Scientist: This site, on a reverse transcriptase-like protein from Alphaproteobacteria, mixes greasy helical surface with charged side chains and exposed backbone. How does a minibinder cover the nonpolar parts without stranding polar groups?

The target is: MKIFFDGGCQPNPGPMQVAVVMAGSTYVKTDMVVGDNNEAEWSALLYAVGLAAAAGLREAVFVGDSRLVIEQASGRWKCRSPHLKPYLTAFEQAVAAMPVVKLRHVTRSRNLAGIALAAVNETGARRLYSRGSATGRGRGTDPHDEDQRGG

The starting binder is: DEDDEDDEDDESDEYRRYRRERNRLFRKHLPLVDERRRALARSGGSGSEIQAFLAFAAFSFTENPDAFLAALQ

This is the structural model for those sequences.
């Protein structure tokens, strides 16, 4: 199953935001601590792993547009940044018992989680985000985005 | 680059100290997370439950470290 993740902060550094798209559902976390864009991307991957594990998935393809995070998580790049190493350690521990874990890089325009996070920021600017009101309409039920499931 | 020490004028010394301290706390609390993982395994936690705990614990620390530390107790 493909699981999309995206994280970022604006400004950078700044309060982090993350999104995950899994099985047609969109998951968003805001009001996170201050971090940089790489920490936000790593946090999004950890959130995606947690959601996949909680759903009982034994096989997952984590899809993101951060080349640094995808390559470090797959083991193709060494992680030398002291502030990023704890994320890699946590990821490795969390996926150690998952039978099949793959990491895949996509362009930003093809990252469903990035599209979802952008949509939440627009909706939040109107209503969902203004006072924490629960009237948000980020249902993400439209399958018009990219159709990446069809391969 | 790291050549000029302060080539990132926007990044304050306060943020660098904050990040360093947060990273230190993250590393310091990994053994506590591992202790809770072992307890969950001893109490019959499934592989998926243990994986979800580990991933959500790491995420919760990055989301709200104070709440995460309280939950470990």
């Amino acid at each position: 199953m493909k699981i999309f993740f995206d994280g970022g902060c604006q400004p950078n550094p700044g309060p982090m935001q993350v999104a995950v798209v899994m099985a047609g559902s969109t998951y968003v976390k805001t009001d996170m601590v201050v971090g940089d864009n790489n920490e936000a991307e790593w946090s999004a991957l950890l959130y995606a792993v947690g959601l996949a594990a909680a759903a009982g998935l034994r096989e997952a393809v984590f899809v993101g547009d951060s080349r640094l995070v995808i390559e470090q998580a797959s083991g193709r790049w060494k992680c030398r940044s002291p502030h990023l190493k704890p994320y890699l350690t946590a990821f490795e521990q969390a996926v150690a018992a998952m039978p099949v874990v793959k990491l895949r890089h996509v362009t930003r325009s093809r990252n469903l989680a990035g599209i979802a996070l952008a949509a939440v920021n627009e909706t939040g600017a109107r209503r969902l985000y203004s006072r924490g009101s629960a009237t948000g309409r980020g249902r993400g039920t439209d399958p018009h985005d990219e159709d990446q499931r069809g391969g | 680059d790291e050549d000029d020490e302060d080539d990132e004028d926007d990044e304050s010394d306060e943020y660098r100290r904050y990040r360093r301290e947060r990273n230190r706390l993250f590393r310091k609390h990994l053994p506590l997370v591992d202790e809770r993982r072992r307890a969950l395994a001893r109490s019959g936690g499934s592989g998926s439950e243990i994986q979800a705990f580990l991933a959500f614990a790491a995420f919760s620390f990055t989301e709200n470290p104070d709440a995460f530390l309280a939950a470990l107790q």

Colleague: Every structure and effect here is computed, not measured. Each candidate edits the parent, the best binder so far. Edited residues are always the binder's, and the partners they touch are the target's.

Scientist: Take Glu21Arg, Arg22Phe and Asn23Arg. Glu21 has no steady partner, Arg22 bonds to Glu39 and Val34's backbone, and Asn23 touches His83 and Pro86. What is the predicted consequence?

Colleague: Greatly reduced binding, with no reliable placement. Phenylalanine cannot supply arginine's salt bridge, which may contribute.

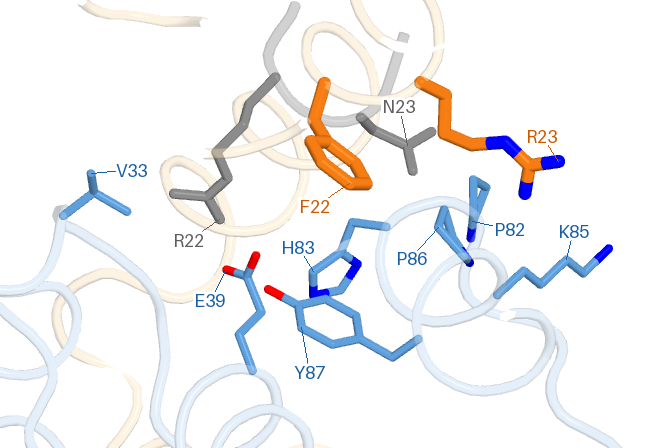
Arg22Phe and Asn23Arg on the parent's pose near target Glu39 and His83, with old side chains gray, new ones orange and target residues blue. In every panel, a dashed line is a polar contact in that particular model; a bond that most other predictions lack is treated as absent in the text.

Scientist: Leu30 touches Thr89, and Ala55 touches Val49. Do Leu30Pro and Ala55Gly destabilize the association?

Colleague: Yes, sharply, in the prediction. No clear pose emerges, perhaps because proline disrupts the first helix.

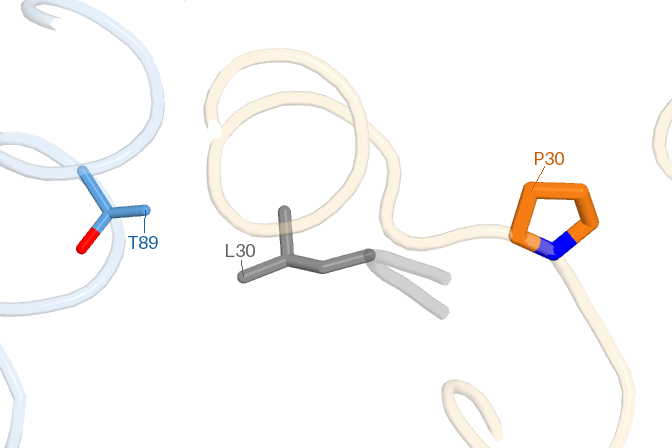
Leu30Pro on the parent's pose, beside target Thr89.

Scientist: Do Asn23Arg and Phe56Leu make it stickier? Asn23 meets His83 and Pro86; Phe56 covers Tyr47, Gly50, Leu51 and Ala54.

Colleague: No, it is predicted to be far less sticky, and its position is uncertain. Leucine may cover that patch less well, though neither edit is isolated.

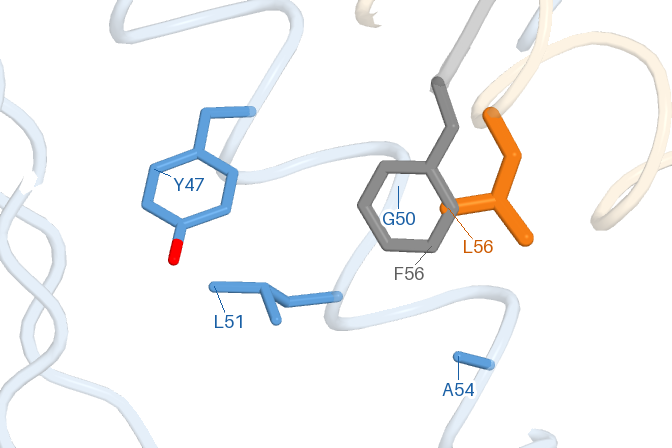
Phe56Leu with target Tyr47, Gly50, Leu51 and Ala54.

Scientist: Summarise Tyr18Leu, Phe59Trp and Glu63Thr. Tyr18 bonds to Val34's backbone, Phe59 nestles among Val18, Met32, Tyr47 and neighbors, and Glu63 pairs with Lys29.

Colleague: Reduced predicted binding, without a trustworthy pose. Lost polar bonds or tryptophan's bulk could be responsible.

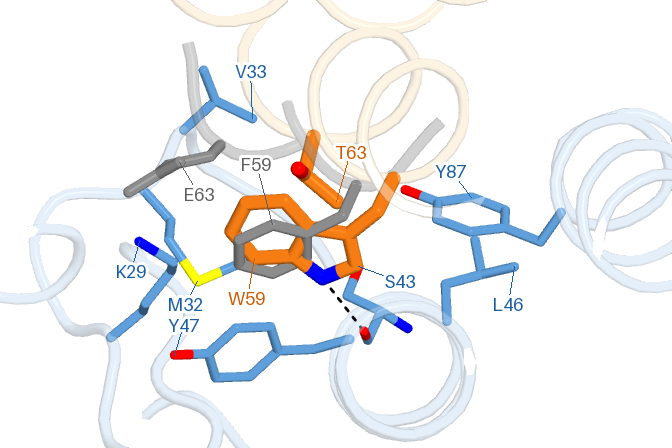
Phe59Trp and Glu63Thr near target Lys29, Met32 and Tyr47.

Scientist: Arg19 pairs with Asp36, Phe26 covers Pro86 and Ala90, and Gln51 bonds to Ala94's backbone. Do Arg19Lys, Phe26Val and Gln51Leu loosen the complex?

Colleague: Yes, it is computed to be much less stable, with no settled arrangement. Lysine keeps the charge, but valine offers less surface and leucine's side chain cannot hydrogen-bond.

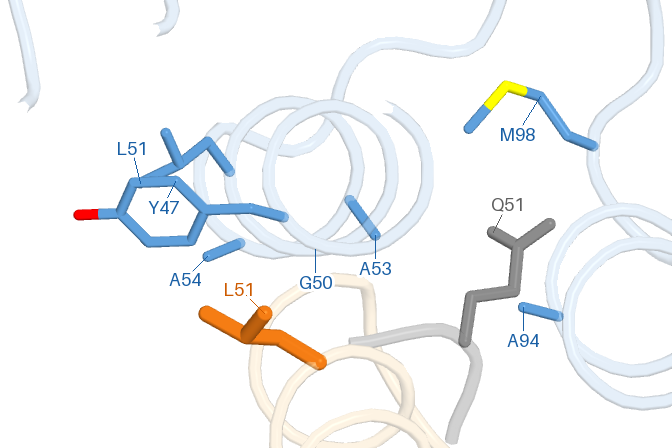
Gln51Leu on the parent's pose, near target Ala94 and Met98.

Scientist: Is it stickier with Phe26Met, Leu54Glu and Ala55Met? The originals touch Pro86 and Ala90, Ala94, and Val49, respectively.

Colleague: No, far less sticky in the model, which cannot place it reliably. Putting a charge against nonpolar Ala94 is one plausible cost.

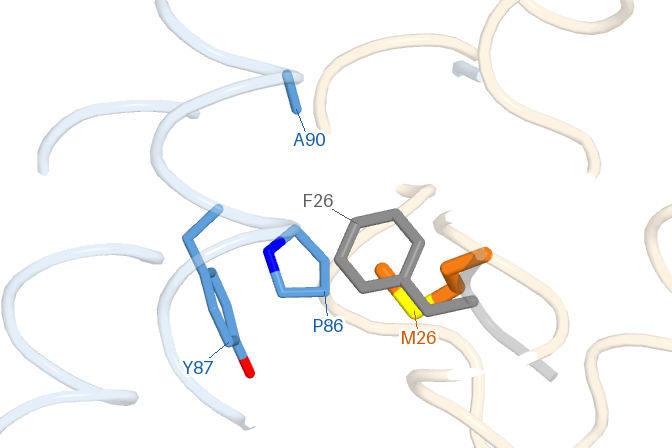
Phe26Met with target Pro86, Tyr87 and Ala90.

Scientist: What follows from Asn23Arg with Phe26Met? Both originals touch Pro86, with Asn23 also on His83 and Phe26 on Ala90.

Colleague: Much weaker predicted binding. The pose is too uncertain to say why.

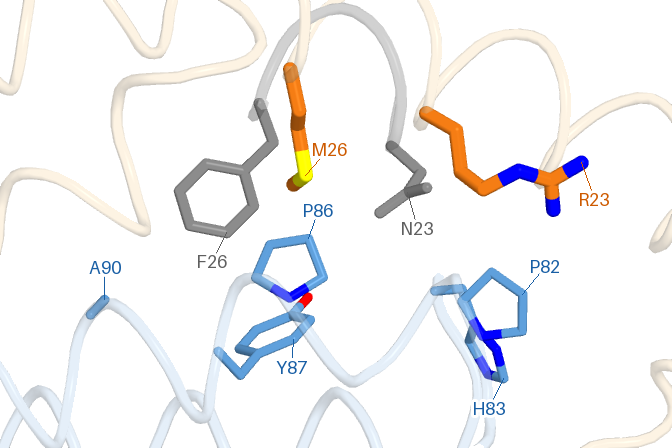
Asn23Arg and Phe26Met on the parent's pose, near target His83 and Pro86.

Scientist: Do Asn23Arg, Ala52Val and Ala58Glu cost stability? Asn23 meets His83 and Pro86, Ala52 meets Ala53 and Ala54, and Ala58 meets Leu46.

Colleague: Yes, a large predicted loss, with no convincing pose. Valine may crowd its neighbors, and glutamate is a poor chemical match for Leu46.

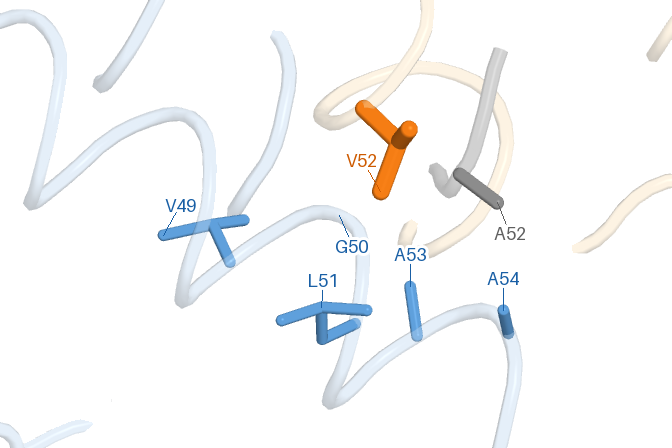
Ala52Val on the parent's pose, near target Ala53 and Ala54.

Scientist: Tyr15 bonds to Glu39 and Asp36's backbone, Tyr18 bonds to Val34's backbone, and Ser48 grazes Ala53 and Gly56. Do Tyr15Met, Tyr18Trp and Ser48Phe add stickiness?

Colleague: No, predicted stickiness plunges and placement is unresolved. Removing both tyrosine hydroxyls may be costly.

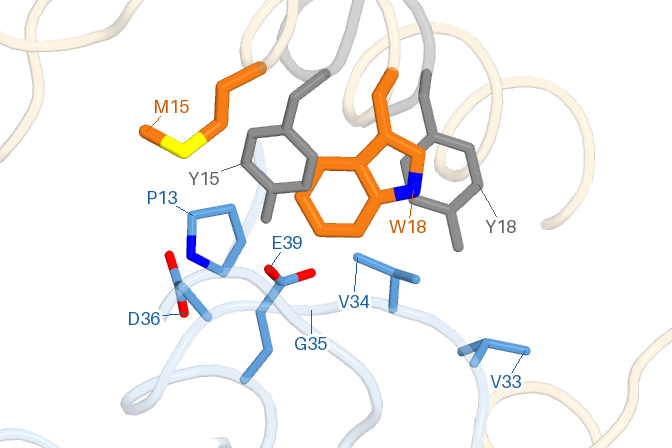
Tyr15Met and Tyr18Trp near target Val34, Asp36 and Glu39.

Scientist: Summarise Phe26Met with Phe59Leu. Phe26 covers Pro86 and Ala90; Phe59 sits among Val18, Lys29, Met32, Ser43, Leu46 and Tyr47.

Colleague: Greatly enhanced predicted binding, so this becomes the parent. The binder shifts: Met26 touches Pro86 and Tyr87, and Leu59 rests on Tyr47 and Gly50. Binder Val33 gains Gln93 and binder Gln51 bonds to Leu57's backbone, while binder Phe56 loses steady contact. Replacing the rings may let the helices seat better, though neither edit earns the credit alone.

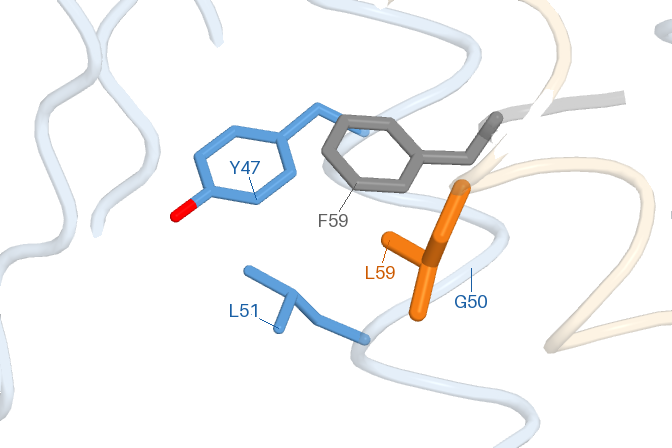
Phe59Leu by target Tyr47, Gly50 and Leu51, with the old binder laid onto the new pose.

Scientist: Phe56 and Ala57 lack steady partners, while Thr62 touches Ser43 and Leu46. Do Phe56Leu, Ala57Ser and Thr62Leu weaken the association?

Colleague: Yes, severely, in the prediction, leaving no dependable pose. Leucine may be too bulky at 62, or serine may unsettle the helix.

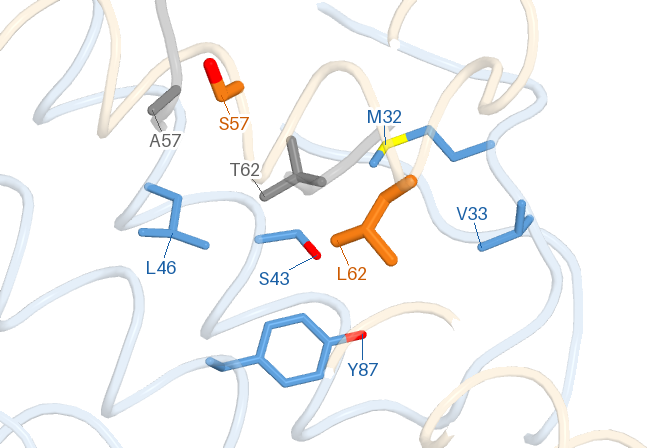
Thr62Leu and Ala57Ser, with target Ser43 and Leu46.

Scientist: Are Asp4Val, Glu8Lys and Asp34Ser a stickier combination? Only Asp34 has a steady partner, hydrogen-bonding to Gln93.

Colleague: No, it is expected to be far less sticky, and its placement is unclear. Serine may not reach Gln93, but the binder also loses considerable negative charge.

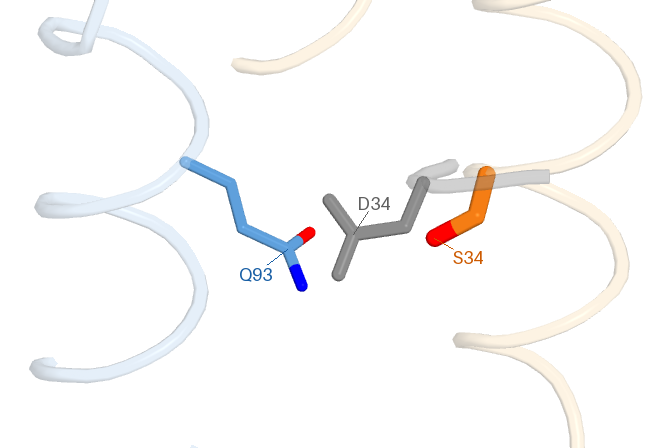
Asp34Ser beside target Gln93.

Scientist: What do Asp4Leu, Glu8Trp and Leu59Lys do? The acidic residues touch nothing steadily; Leu59 lies on Tyr47 and Gly50.

Colleague: Predicted binding drops steeply, without a credible pose. Lysine's charge probably suits that largely nonpolar patch poorly.

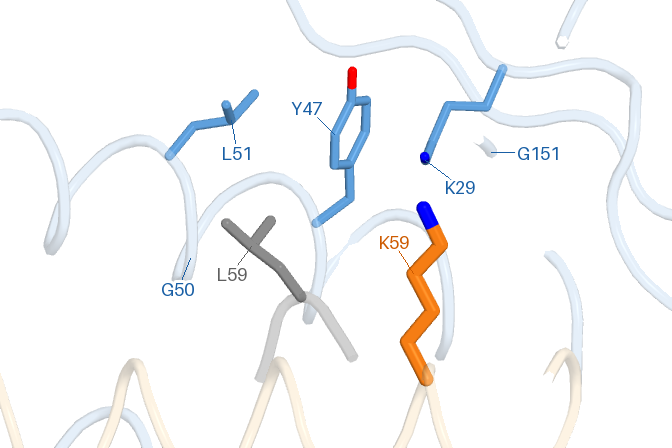
Leu59Lys on the parent's pose, near target Tyr47 and Gly50.

Scientist: Asp7 has no steady contact, and Phe61 touches Leu46, Pro86, Tyr87 and Ala90. Do Asp7Ser and Phe61Trp destabilize things?

Colleague: Yes, the modelled association is much less stable. Ser7 stays unengaged, Trp61 keeps only Ala90, and binder Thr62 loses Leu46. The larger ring seems to fit poorly between the target's helices.

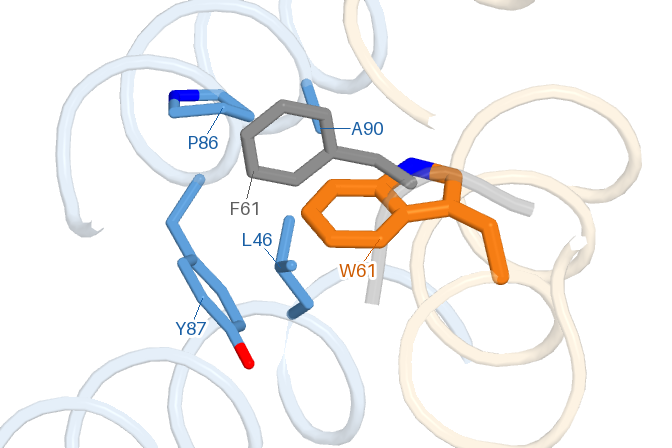
Phe61Trp with target Leu46, Pro86, Tyr87 and Ala90.

Scientist: Do Asn23Gln, Ala58Tyr and Phe61Trp improve stickiness? Asn23 touches His83, Ala58 skims Leu46, Gly50 and Ala94, and Phe61 occupies that same patch around Tyr87.

Colleague: No, predicted stickiness falls greatly. The pose moves: Gln23 keeps His83, Tyr58 touches Ala90 and bonds to Gln93, but Trp61 has no steady partner. The added bulk may displace the binder despite the new bond.

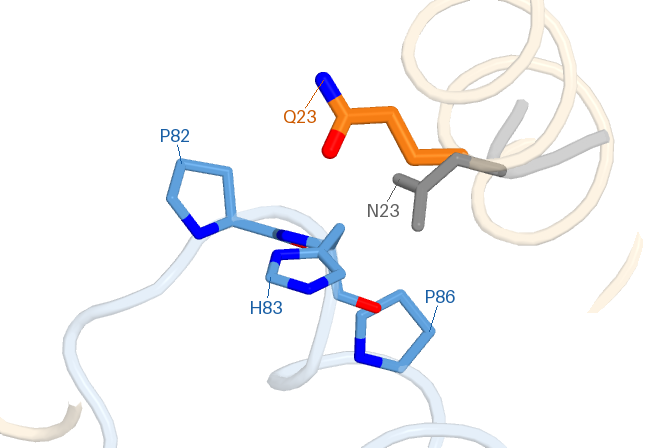
Asn23Gln near target Pro82, His83 and Pro86.

Scientist: Summarise Asp7Gln, Leu30Val and Gln51Arg. Asp7 is unengaged, Leu30 spans Pro86, Thr89, Ala90 and Gln93, and Gln51 touches Ala53 and Ala97 and bonds to Leu57's backbone.

Colleague: Greatly reduced predicted binding. Gln7 finds no partner, Val30 loses Pro86, and Arg51 keeps only Ala97. Valine may be too short, and arginine poorly shaped for that backbone bond.

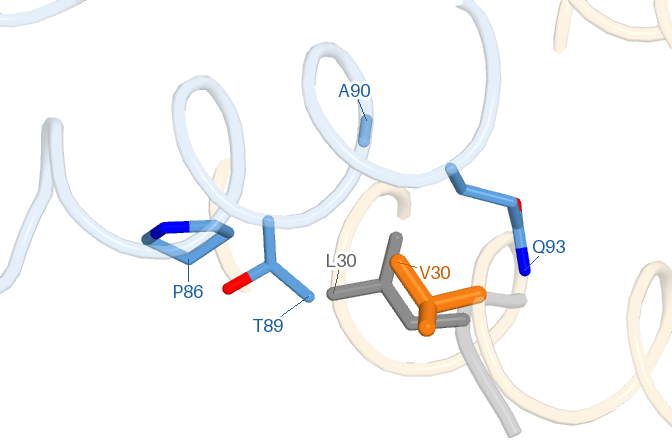
Leu30Val with target Pro86, Thr89, Ala90 and Gln93.

Scientist: Of the residues changed in Glu11Leu, Asn23Arg and His29Leu, only Asn23 has a steady contact, with His83. Is the association less stable?

Colleague: No, it is predicted to be more stable, and all three edits carry forward. Arg23 touches Pro82, while neither leucine engages steadily. Binder Leu54 gains Gln93 and Ala94, though binder Tyr18 loses its bond to Val34. The contacts don't single out a cause. Arg23 appears in several weaker candidates too, so its effect may depend on context.

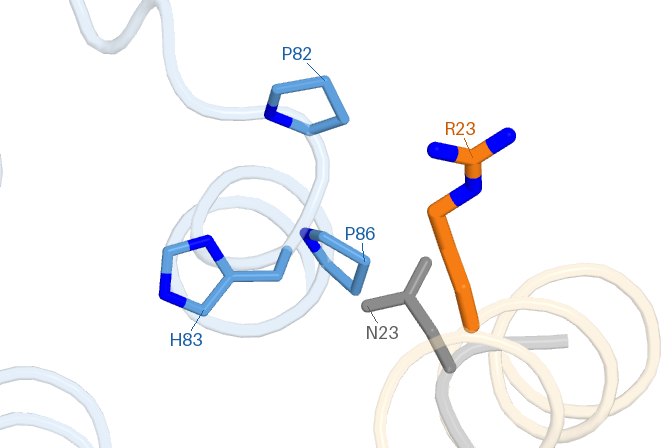
Asn23Arg near target Pro82, His83 and Pro86.

Scientist: Asp10 is unengaged, Met26 touches Pro86, and Leu59 covers Tyr47, Gly50 and Leu51. Do Asp10Gly, Met26Phe and Leu59Phe make it stickier?

Colleague: No, far less sticky by prediction. Gly10 stays unengaged, Phe26 adds Tyr87, and Phe59 returns toward Val18 and Met32. The binder shifts, and its Tyr15 loses the bonds to Asp36 and Glu39. The rings may gain local packing at the expense of overall fit, though glycine could also weaken the helix.

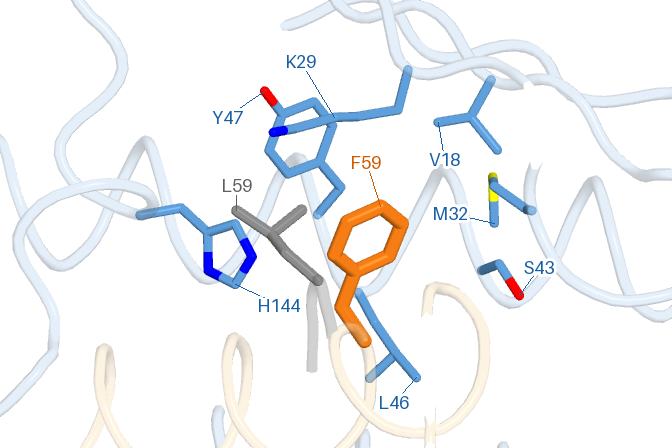
Leu59Phe near target Val18, Met32 and Tyr47, with the old binder laid onto the new pose.

Scientist: Ala55 touches Ala53 and Ala54, and Phe56 has no steady partner. What is the consequence of Ala55Gly with Phe56Leu?

Colleague: Essentially unaltered predicted binding, so the parent stays. Gly55 only brushes Gly50 and Ala53, and Leu56 remains unengaged. Binder Arg22 loses its bonds to Val34 and Glu39, while binder Phe61 gains Leu46. These changes may offset each other.

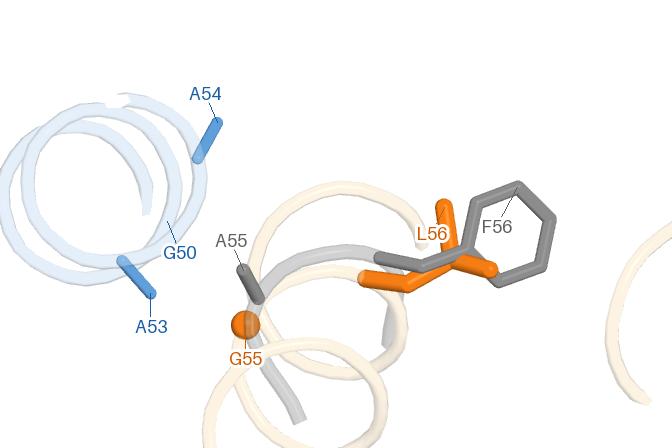
Ala55Gly and Phe56Leu near target Gly50, Ala53 and Ala54.

Scientist: Which design is best overall, and what does this target want?

Colleague: The one carrying Glu11Leu, Asn23Arg, Phe26Met, His29Leu and Phe59Leu, predicted to bind far better than the start.

Its sequence is: DEDDEDDEDDLSDEYRRYRRERRRLMRKLLPLVDERRRALARSGGSGSEIQAFLAFAALSFTENPDAFLAALQ

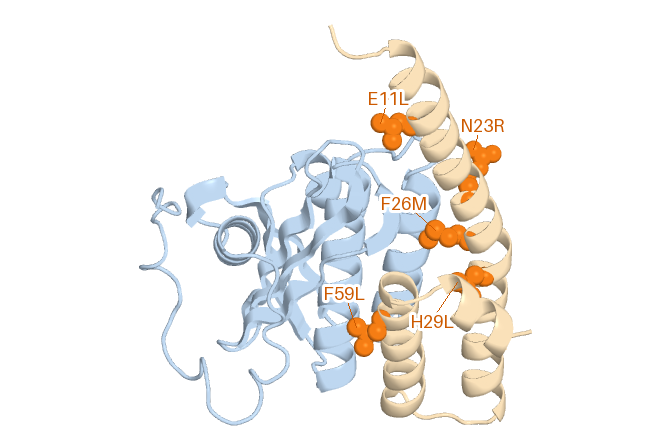
The whole final complex, with the target pale blue, the binder pale orange and changed side chains as orange spheres.

Colleague: The predictions favor medium-sized nonpolar side chains against the target's helices: binder Met26 and Leu30 around Pro86, Leu54 on Ala94, and Leu59 on Tyr47, Gly50 and Leu51. Binder Phe61 and compact Thr62 complete that face.

Around it, they favor polar partners: binder Tyr15 and Arg22 for Glu39 and nearby backbone, Arg19 for His83, Gln51 for the backbone of Ala53 and Leu57, and Glu63 for Lys29.

They disfavor restoring phenylalanine at binder positions 26 and 59 together, tryptophan at 61, proline at 30, and charges at 54, 58 or 59. Every candidate combines edits, so these preferences are inferences, and a larger side chain or an extra contact need not improve the overall fit.